Side-chain replacements in a nanobody modelled against RsfS

The surface covered by the starting nanobody lay on the ribosomal silencing factor RsfS from Chloroflexota. It comprised a largely hydrophobic β-sheet face with acidic residues along one side, together with neighbouring loops and short helices. Nothing was measured in the laboratory: the structures were predicted, and each effect was judged from a computed assessment of the interface.

Target sequence: MNQSLRDAAQDARLAVDLASEAIASDILLLDISTSSDFADYFVIMSASSVRQINSLSESIDKGLRDSGLTRHHKEGIASSGWVLLDFGDLIIHIFGIEQREHYNLESAWSQATEVIRLQ

Starting nanobody: QVQLVESGGGLVQPGGSLRLSCAASGFTVSSSLMYWVRQAPGKGPEWLSHMLGIRGIKKYTDSVKGRFTISRDNAKNTLYLQMNSLKPDDTAVYYCVAKPMDGPPGEYWGQGTQVTVSS

Modelled complex:
Amino acid sequence: MNQSLRDAAQDARLAVDLASEAIASDILLLDISTSSDFADYFVIMSASSVRQINSLSESIDKGLRDSGLTRHHKEGIASSGWVLLDFGDLIIHIFGIEQREHYNLESAWSQATEVIRLQ
Amino acid sequence: QVQLVESGGGLVQPGGSLRLSCAASGFTVSSSLMYWVRQAPGKGPEWLSHMLGIRGIKKYTDSVKGRFTISRDNAKNTLYLQMNSLKPDDTAVYYCVAKPMDGPPGEYWGQGTQVTVSS
């Protein structure tokens, strides 16, 4: 049996689990592969404070790194209410609750397939 | 301090091409969610295309997919819209819109540039 490299879907599900364990709210996994040549999945979540944005960023980064996935880039700053972690085929978005509505990222990809939604 | 200045609009015959430019200051185009939006007379705004982050993740609305190309020059901090195979229905004021990730929070609009497609 072929020992395949793990795929981005498995990495995306791990990111959802990490976010849930770190008590992020309103966690959304979108399949954007039909609308992007550069990434396959968005994982979007809400945090209640700047401190929680930083904590989620660190926890998810560590959890994915421990599983063998290295971050390419980190963008944004927690005090602005939006941090982006770029793992290549998987991109993590951590928003403050109010900033999630303001940036409205999920409506920009409204035709993407919603794979998972956790409250 | 955030400023967006569009240029490159004009009168063009059907089937022609134009390239719009949006020179940005006060934030970094590559660390932002950038849009092109148009508004035709008597219609609401239509979001055409957007580009996100350092990787430049792009999306197009169906009406322009295959004809329009969003791009940027990070050294010039400038966003572009290459418009090919123009049709009379493309006649509108075209706006550059930004939601910076690491600049002042907000949604920022340029003044717009008129594109007229007529024989």
């Amino acid at each position: 049996m072929n020992q395949s490299l793990r795929d981005a879907a498995q990495d995306a599900r791990l990111a959802v689990d990490l976010a849930s364990e770190a008590i992020a709210s309103d966690i959304l996994l979108l399949d954007i592969s039909t609308s992007s040549d550069f990434a396959d999945y968005f994982v979007i979540m809400s945090a209640s404070s700047v401190r929680q944005i930083n904590s989620l960023s660190e926890s998810i980064d560590k959890g994915l790194r421990d599983s063998g996935l290295t971050r390419h880039h980190k963008e944004g700053i927690a005090s602005s209410g939006w941090v982006l972690l770029d793992f290549g085929d998987l991109i993590i978005h951590i928003f403050g609750i109010e900033q999630r509505e303001h940036y409205n990222l999920e409506s920009a990809w409204s035709q993407a397939t919603e794979v998972i939604r956790l409250q | 301090q955030v400023q967006l200045v569009e240029s490159g609009g004009g009168l063009v015959q059907p089937g022609g091409s134009l390239r719009l430019s949006c020179a940005a200051s006060g934030f970094t185009v590559s660390s932002s969610l950038m849009y092109w939006v148009r508004q035709a007379p008597g219609k609401g705004p239509e979001w055409l295309s957007h580009m996100l982050g350092i990787r430049g993740i792009k999306k197009y609305t169906d009406s322009v997919k295959g004809r329009f190309t969003i791009s940027r020059d990070n050294a010039k901090n400038t966003l572009y819209l290459q418009m090919n195979s123009l049709k009379p229905d493309d006649t509108a004021v075209y706006y550059c819109v930004a939601k910076p990730m690491d600049g002042p929070p907000g949604e920022y609009w340029g003044q717009g540039t008129q594109v007229t497609v007529s024989s």

Residues are numbered sequentially along each chain, not by an antibody scheme. At the outset, the binder's Leu33, Leu52 and Met101 gathered around the target's Trp82, while CDR2 reached the acidic residues and CDR3 met Tyr103. Each design was made from the best design so far and compared with it.

Design 1. K59N replaced a CDR2 lysine that lay against the target's Ser35 and Trp109. Predicted binding rose sharply, and the replacement was carried forward. Asn59 kept the Trp109 contact and formed a hydrogen bond to the backbone of the target's Ala108. Its short amide probably reached this backbone site with less loss of freedom than a long, flexible lysine would incur.

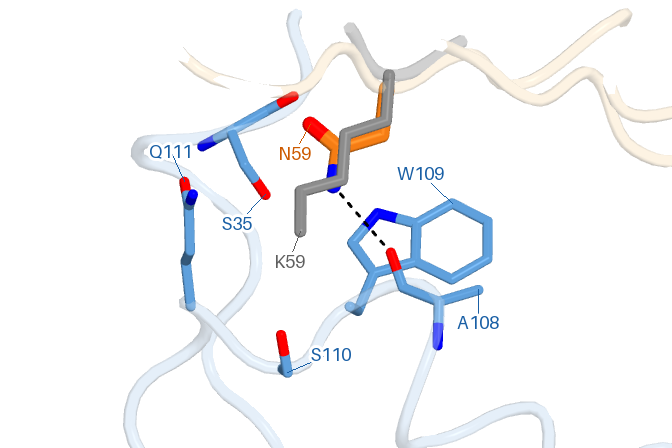
K59N beside the target's Ser35, Ala108 and Trp109, with the old side chain in gray, the new one in orange and target residues in blue. Dashes in these pictures mark polar contacts in a single prediction; the description keeps to bonds found in a majority of the models.

Design 2. D102L changed a CDR3 aspartate that only grazed the target's Ile77 and Ser80. Modelled affinity improved, and this became the best design so far. Leu102 settled against the target's Gly76 and Ile77, while the binder's Met101 gave up its own contact with Gly76. A hydrophobic side chain likely suited this nonpolar stretch of loop better than a carboxylate, which is costly to strip of water.

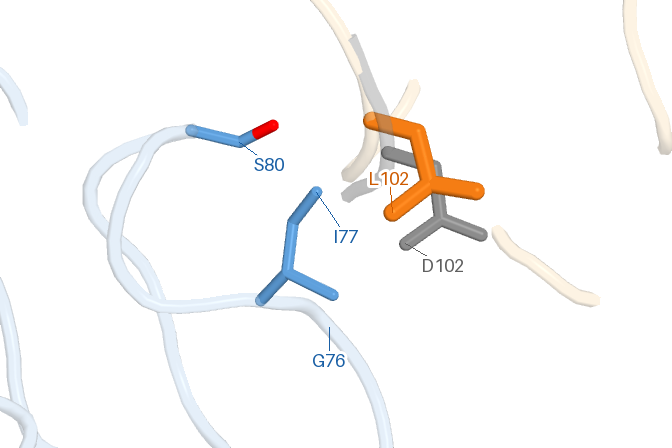
D102L with the target's Gly76, Ile77 and Ser80.

Design 3. G53R put arginine in place of a CDR2 glycine that made marginal contact with the target's Glu75. The swap gave a much weaker predicted binder and was discarded. The model could not place the nanobody reliably, so no new contacts could be read. Despite the nearby negative charge, the site may have lacked room for a large side chain, or the loop may have needed glycine's backbone flexibility.

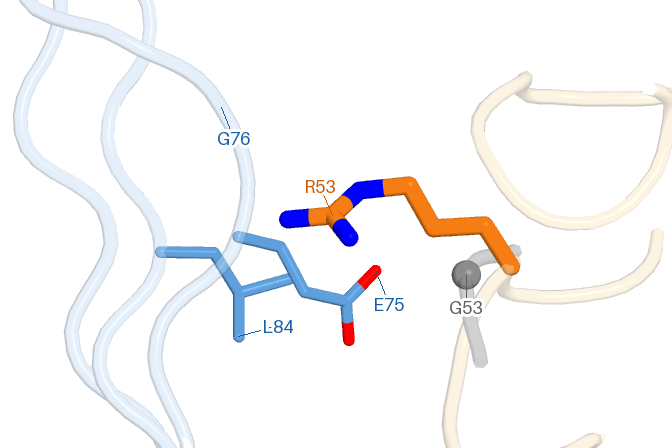
G53R laid onto the earlier design's pose, near the target's Glu75, Gly76 and Leu84.

Design 4. N59R replaced the asparagine that bonded to the backbone of the target's Ala108 and rested on Trp109. This design was expected to fall behind the best design so far and was not kept. Arg59 preserved both contacts and added a hydrogen bond to the target's Gln111, and the binder's Ile57 reached the target's Phe42. However, the binder's His50 lost a hydrogen bond it had been making to the Ala108 backbone. The longer side chain may have disturbed its neighbour enough to outweigh the additions.

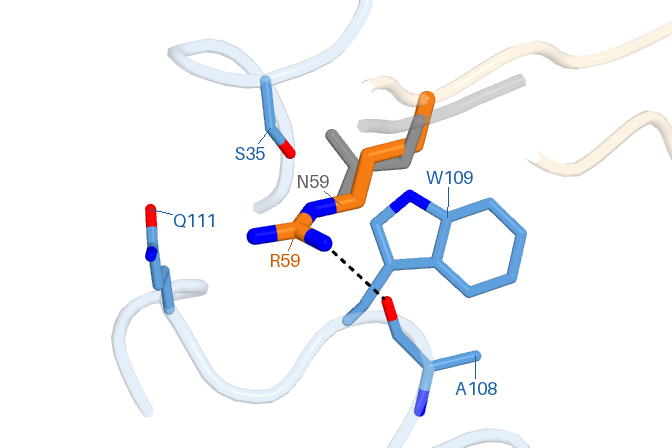
N59R with the target's Ala108, Trp109 and Gln111.

Design 5. K99R altered a CDR3 lysine that touched the target's His102 and Tyr103 and hydrogen-bonded to the His102 backbone. Per the model, binding moved steeply downward, and lysine stayed. Arg99 bonded to the Tyr103 backbone and still lay against that residue, but lost His102; the binder's Ile57 again reached Phe42. With the charge unchanged, the likely cause was shape, the broad guanidinium group fitting this helix less well than a compact amine.

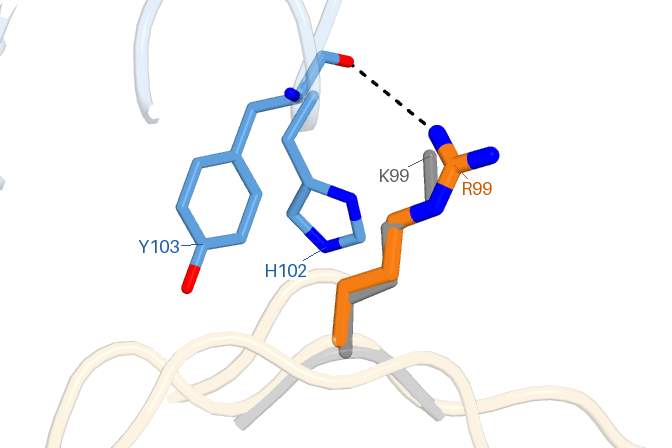
K99R with the target's His102 and Tyr103.

Design 6. L59 was introduced through N59L, removing the amide that engaged the target's Ala108 backbone beside Trp109. Computed binding dropped, and asparagine was retained. Leu59 contacted the target's Ser35 and Trp109, but neither it nor the binder's His50 bonded to Ala108. New contacts from the binder's Leu33 to the target's Leu105, and from the Lys58 backbone to the target's Ser36, did not compensate. As leucine is close to asparagine in size, the loss of polarity was the probable cause.

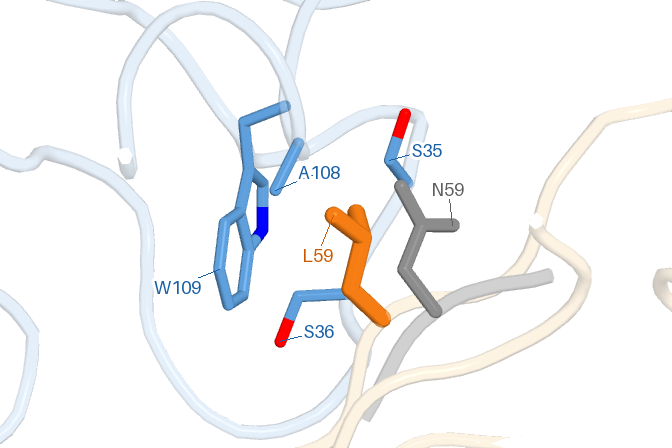
N59L with the target's Ser35, Ala108 and Trp109.

Design 7. R55I replaced a CDR2 arginine that formed a salt bridge with the target's Asp86, hydrogen-bonded to the Phe38 and Gly88 backbones, and also touched His73. Predicted affinity was reduced, and the design was set aside. Ile55 lay against the target's Leu84 and Asp86 and made a backbone hydrogen bond to Glu75, while the binder's Ile57 reached Phe42. This nonpolar contact apparently could not make up for the charge pair and both of arginine's hydrogen bonds.

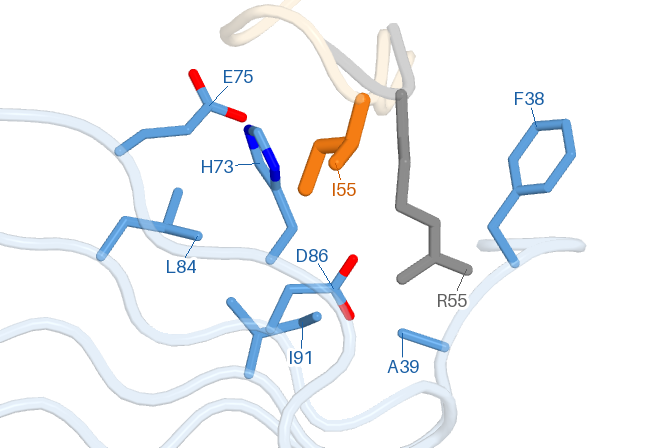
R55I with the target's Phe38, Glu75, Leu84 and Asp86.

Design 8. G53Y placed an aromatic ring at the glycine that skimmed the target's Glu75. The modelled result was a far weaker binder, and glycine was kept. Tyr53 contacted the target's His73, Leu84 and Asp86 and hydrogen-bonded to Asp86, but the binder's Ile54 lost its backbone hydrogen bond to Glu75. Together with the arginine result, this suggested that bulk here displaced the CDR2 loop, even when the new side chain found partners.

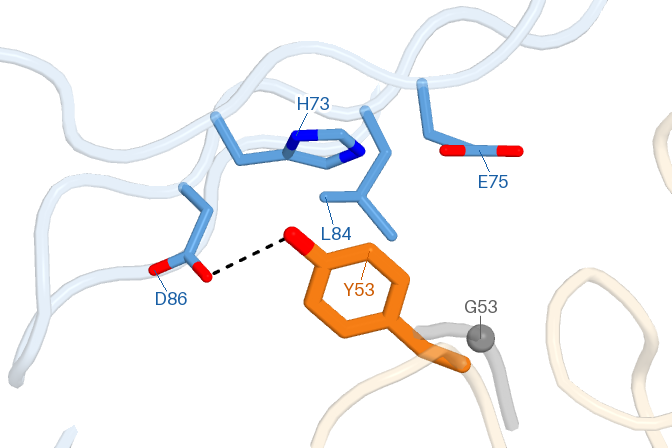
G53Y with the target's His73, Glu75, Leu84 and Asp86.

Design 9. L52R+L102T changed two leucines, the first resting on the target's Trp82 and the second on Gly76 and Ile77. The pair was predicted to come out far behind the best design so far and was rejected. No dependable binding orientation emerged. Burying a charge on the hydrophobic sheet was a plausible cause, as was shrinking the nonpolar contact with Ile77, but the two effects could not be separated.

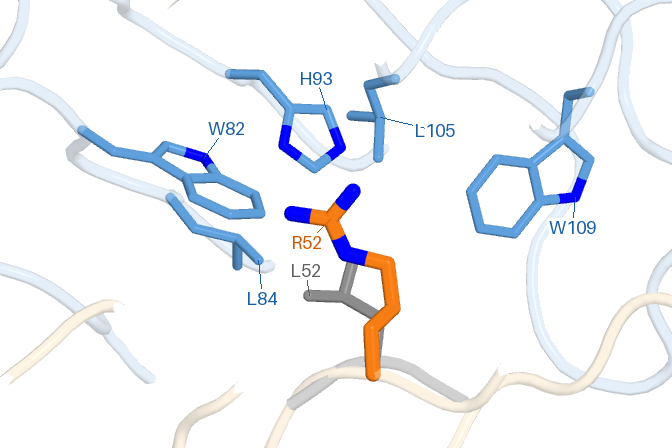
L52R laid onto the earlier design's pose, among the target's Trp82, Leu84, Leu105 and Trp109.

Design 10. P105T replaced a CDR3 proline that lay against the target's Gln99 and His102. In the model, binding moved neither clearly up nor down, and proline remained. Thr105 only brushed the target's Ser80 and Tyr103. The proline's contacts therefore seemed to contribute little, as might be expected at the rim of an interface.

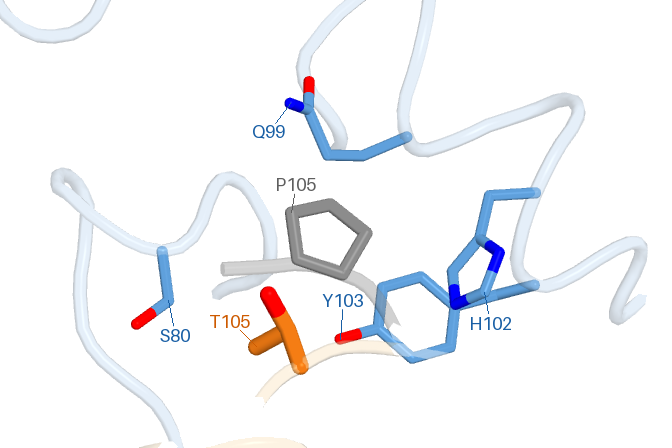
P105T with the target's Ser80, Gln99, His102 and Tyr103.

Design 11. Y35R+H50S changed a CDR1 tyrosine in faint contact with the target's Tyr103 and a CDR2 histidine that touched Ala108 and Trp109 and bonded to the Ala108 backbone. Predicted binding rose, and both replacements were carried forward. The binder's Arg35 now lay against Ala108, Ser50 kept the Trp109 contact without the hydrogen bond, and Ile57 reached the target's Phe42. The small serine may have opened space for arginine, although neither replacement was tried alone and neither could be credited individually.

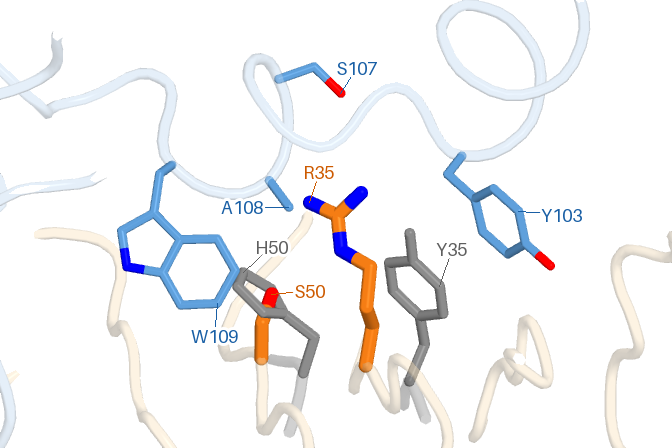
Y35R+H50S with the target's Tyr103, Ser107, Ala108 and Trp109.

Design 12. R35P removed the newly placed arginine from its contact with the target's Ala108. Computed affinity declined, so arginine stayed. Pro35 made no consistent contact with the target. The binder's Trp47 met Ala108 instead, and its Gly106 lost a backbone hydrogen bond to the target's His102. Proline was probably too short to span the gap, and it may also have strained the nanobody's β-strand.

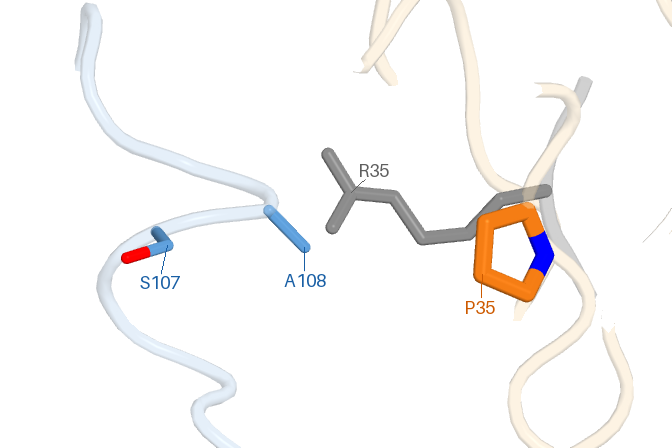
R35P with the target's Ser107 and Ala108.

Design 13. N59I put a branched hydrophobic residue at the asparagine that met the target's Ala108 backbone and Trp109. With this swap the nanobody ended up a weaker predicted binder, and the change was dropped. Ile59 touched the target's Ser35, Trp109 and Gln111 but could not supply the side-chain hydrogen bond. Across lysine, arginine, leucine and isoleucine, the results suggested that this position needed to be both short and polar.

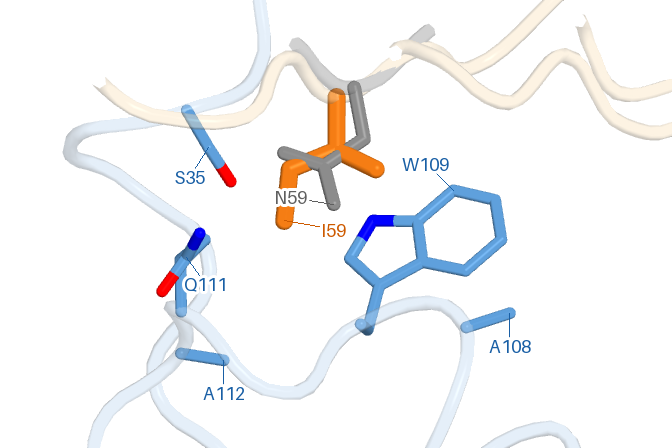
N59I with the target's Ser35, Ala108, Trp109 and Gln111.

Design 14. L33V shortened a CDR1 leucine that bridged the target's Trp82 and Leu105. The design was expected to trail the best design so far by a wide margin and was not retained. Val33 reached only Trp82. The binder's Ser50 also lost its contact with Trp109, and Lys99 lost a hydrogen bond to the target's Tyr103 backbone. Removing a single carbon appeared to leave the hydrophobic centre underfilled and to loosen the contacts around it.

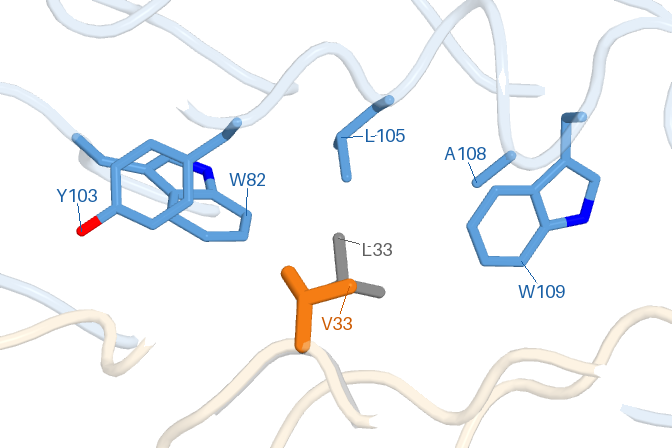
L33V with the target's Trp82, Tyr103, Leu105 and Trp109.

Design 15. P105F exchanged the CDR3 proline, then resting on the target's His102, for phenylalanine. Modelled binding shifted in neither direction to any clear degree, and proline was left in place. Phe105 lay against the target's Ser80, while the binder's Leu102 lost Ile77 and Gly106 lost its backbone bond to His102. The new contact may have offset these losses. As with threonine, the position appeared tolerant.

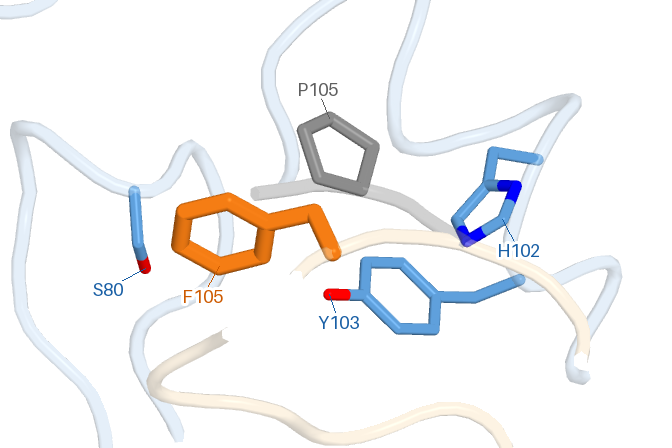
P105F with the target's Ser80, His102 and Tyr103.

Design 16. R35K substituted lysine for the arginine lying against the target's Ala108. Predicted binding fell, and arginine was kept. Lys35 made only glancing contact with the target's Ser107 and Ala108. Positive charge alone was evidently insufficient, and arginine's greater reach and flat end probably explained its advantage over both lysine and proline.

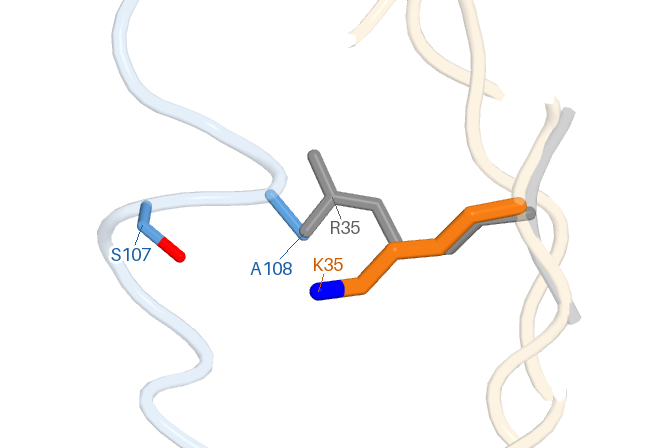
R35K with the target's Ser107 and Ala108.

Design 17. R55Q neutralised the arginine that paired with the target's Asp86 and bonded to the Phe38 and Gly88 backbones. Modelled affinity was greatly reduced, and the design was discarded. Gln55 held only a hydrogen bond to Asp86. The binder's Lys58 lost its contact with Phe38, and Gly106 lost its bond to the target's His102. Like isoleucine, glutamine lacked arginine's charge and reach, and it may have fared worse because it offered no nonpolar contact in return.

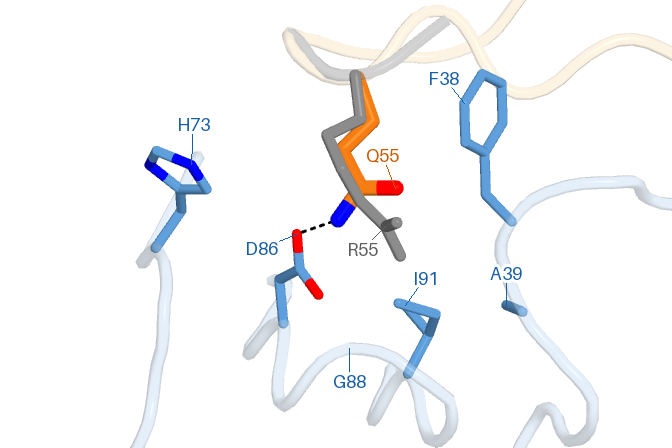
R55Q with the target's Phe38, Asp86 and Gly88.

Design 18. L33K introduced a charge at the leucine between the target's Trp82 and Leu105. The swap produced a far weaker predicted binder and was not adopted. The model no longer settled on a trustworthy complex. An amine buried among hydrophobic side chains would be strongly unfavourable, and with the valine result this pointed to a need for both leucine's size and its nonpolar character.

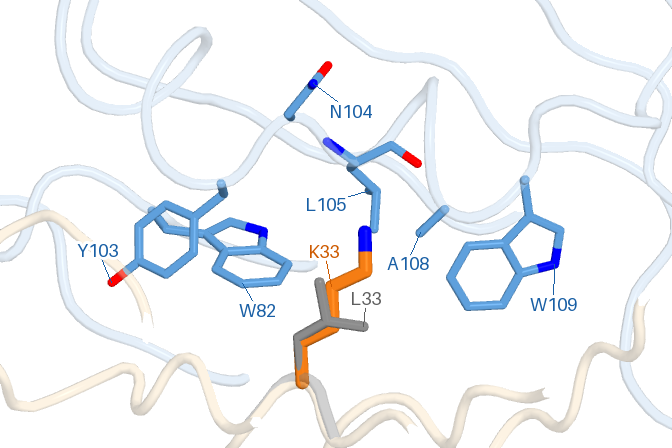
L33K laid onto the earlier design's pose, among the target's Trp82, Tyr103, Leu105 and Trp109.

The best design overall was design 11, carrying Y35R+H50S+K59N+D102L. Its interface was modelled with confidence, and it was predicted to bind far better than the starting nanobody.

Final nanobody: QVQLVESGGGLVQPGGSLRLSCAASGFTVSSSLMRWVRQAPGKGPEWLSSMLGIRGIKNYTDSVKGRFTISRDNAKNTLYLQMNSLKPDDTAVYYCVAKPMLGPPGEYWGQGTQVTVSS

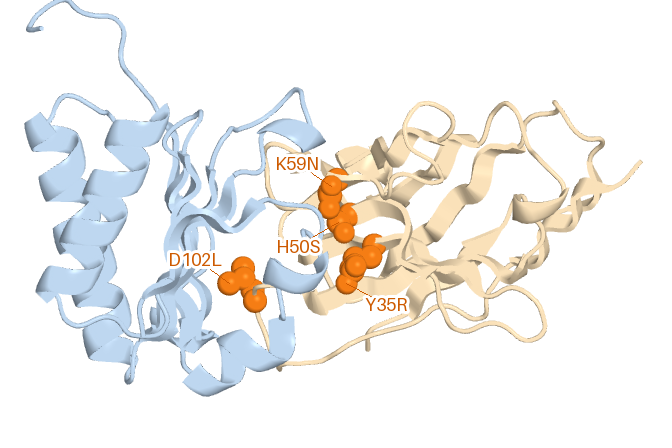
The whole final complex, with the target in pale blue, the binder in pale orange and the side chains that differ from the start as orange spheres.

The predictions favored a closely fitted hydrophobic centre surrounded by specific polar anchors. The target's Trp82, Leu84, Leu105 and Trp109 were covered by the binder's Leu33, Leu52 and Met101. Of these, only position 33 was varied alone, and it needed a full-sized nonpolar side chain. Leucine was also preferred to aspartate at binder position 102, against the target's Gly76 and Ile77.

Around this centre, the model favored arginine at binder position 55 for the target's Asp86 and nearby backbone, lysine at 99 for the His102 and Tyr103 backbone, and a short amide at 59 for the Ala108 backbone. Arg35 and Ser50 were favored as a pair beside the target's Ala108 and Trp109, while binder position 105 tolerated both replacements tried. The changes to avoid, on these predictions, were bulk at the binder's Gly53, charge or shortening in the hydrophobic centre, and exchanges of lysine and arginine at positions 35 and 99 that assumed the two were equivalent.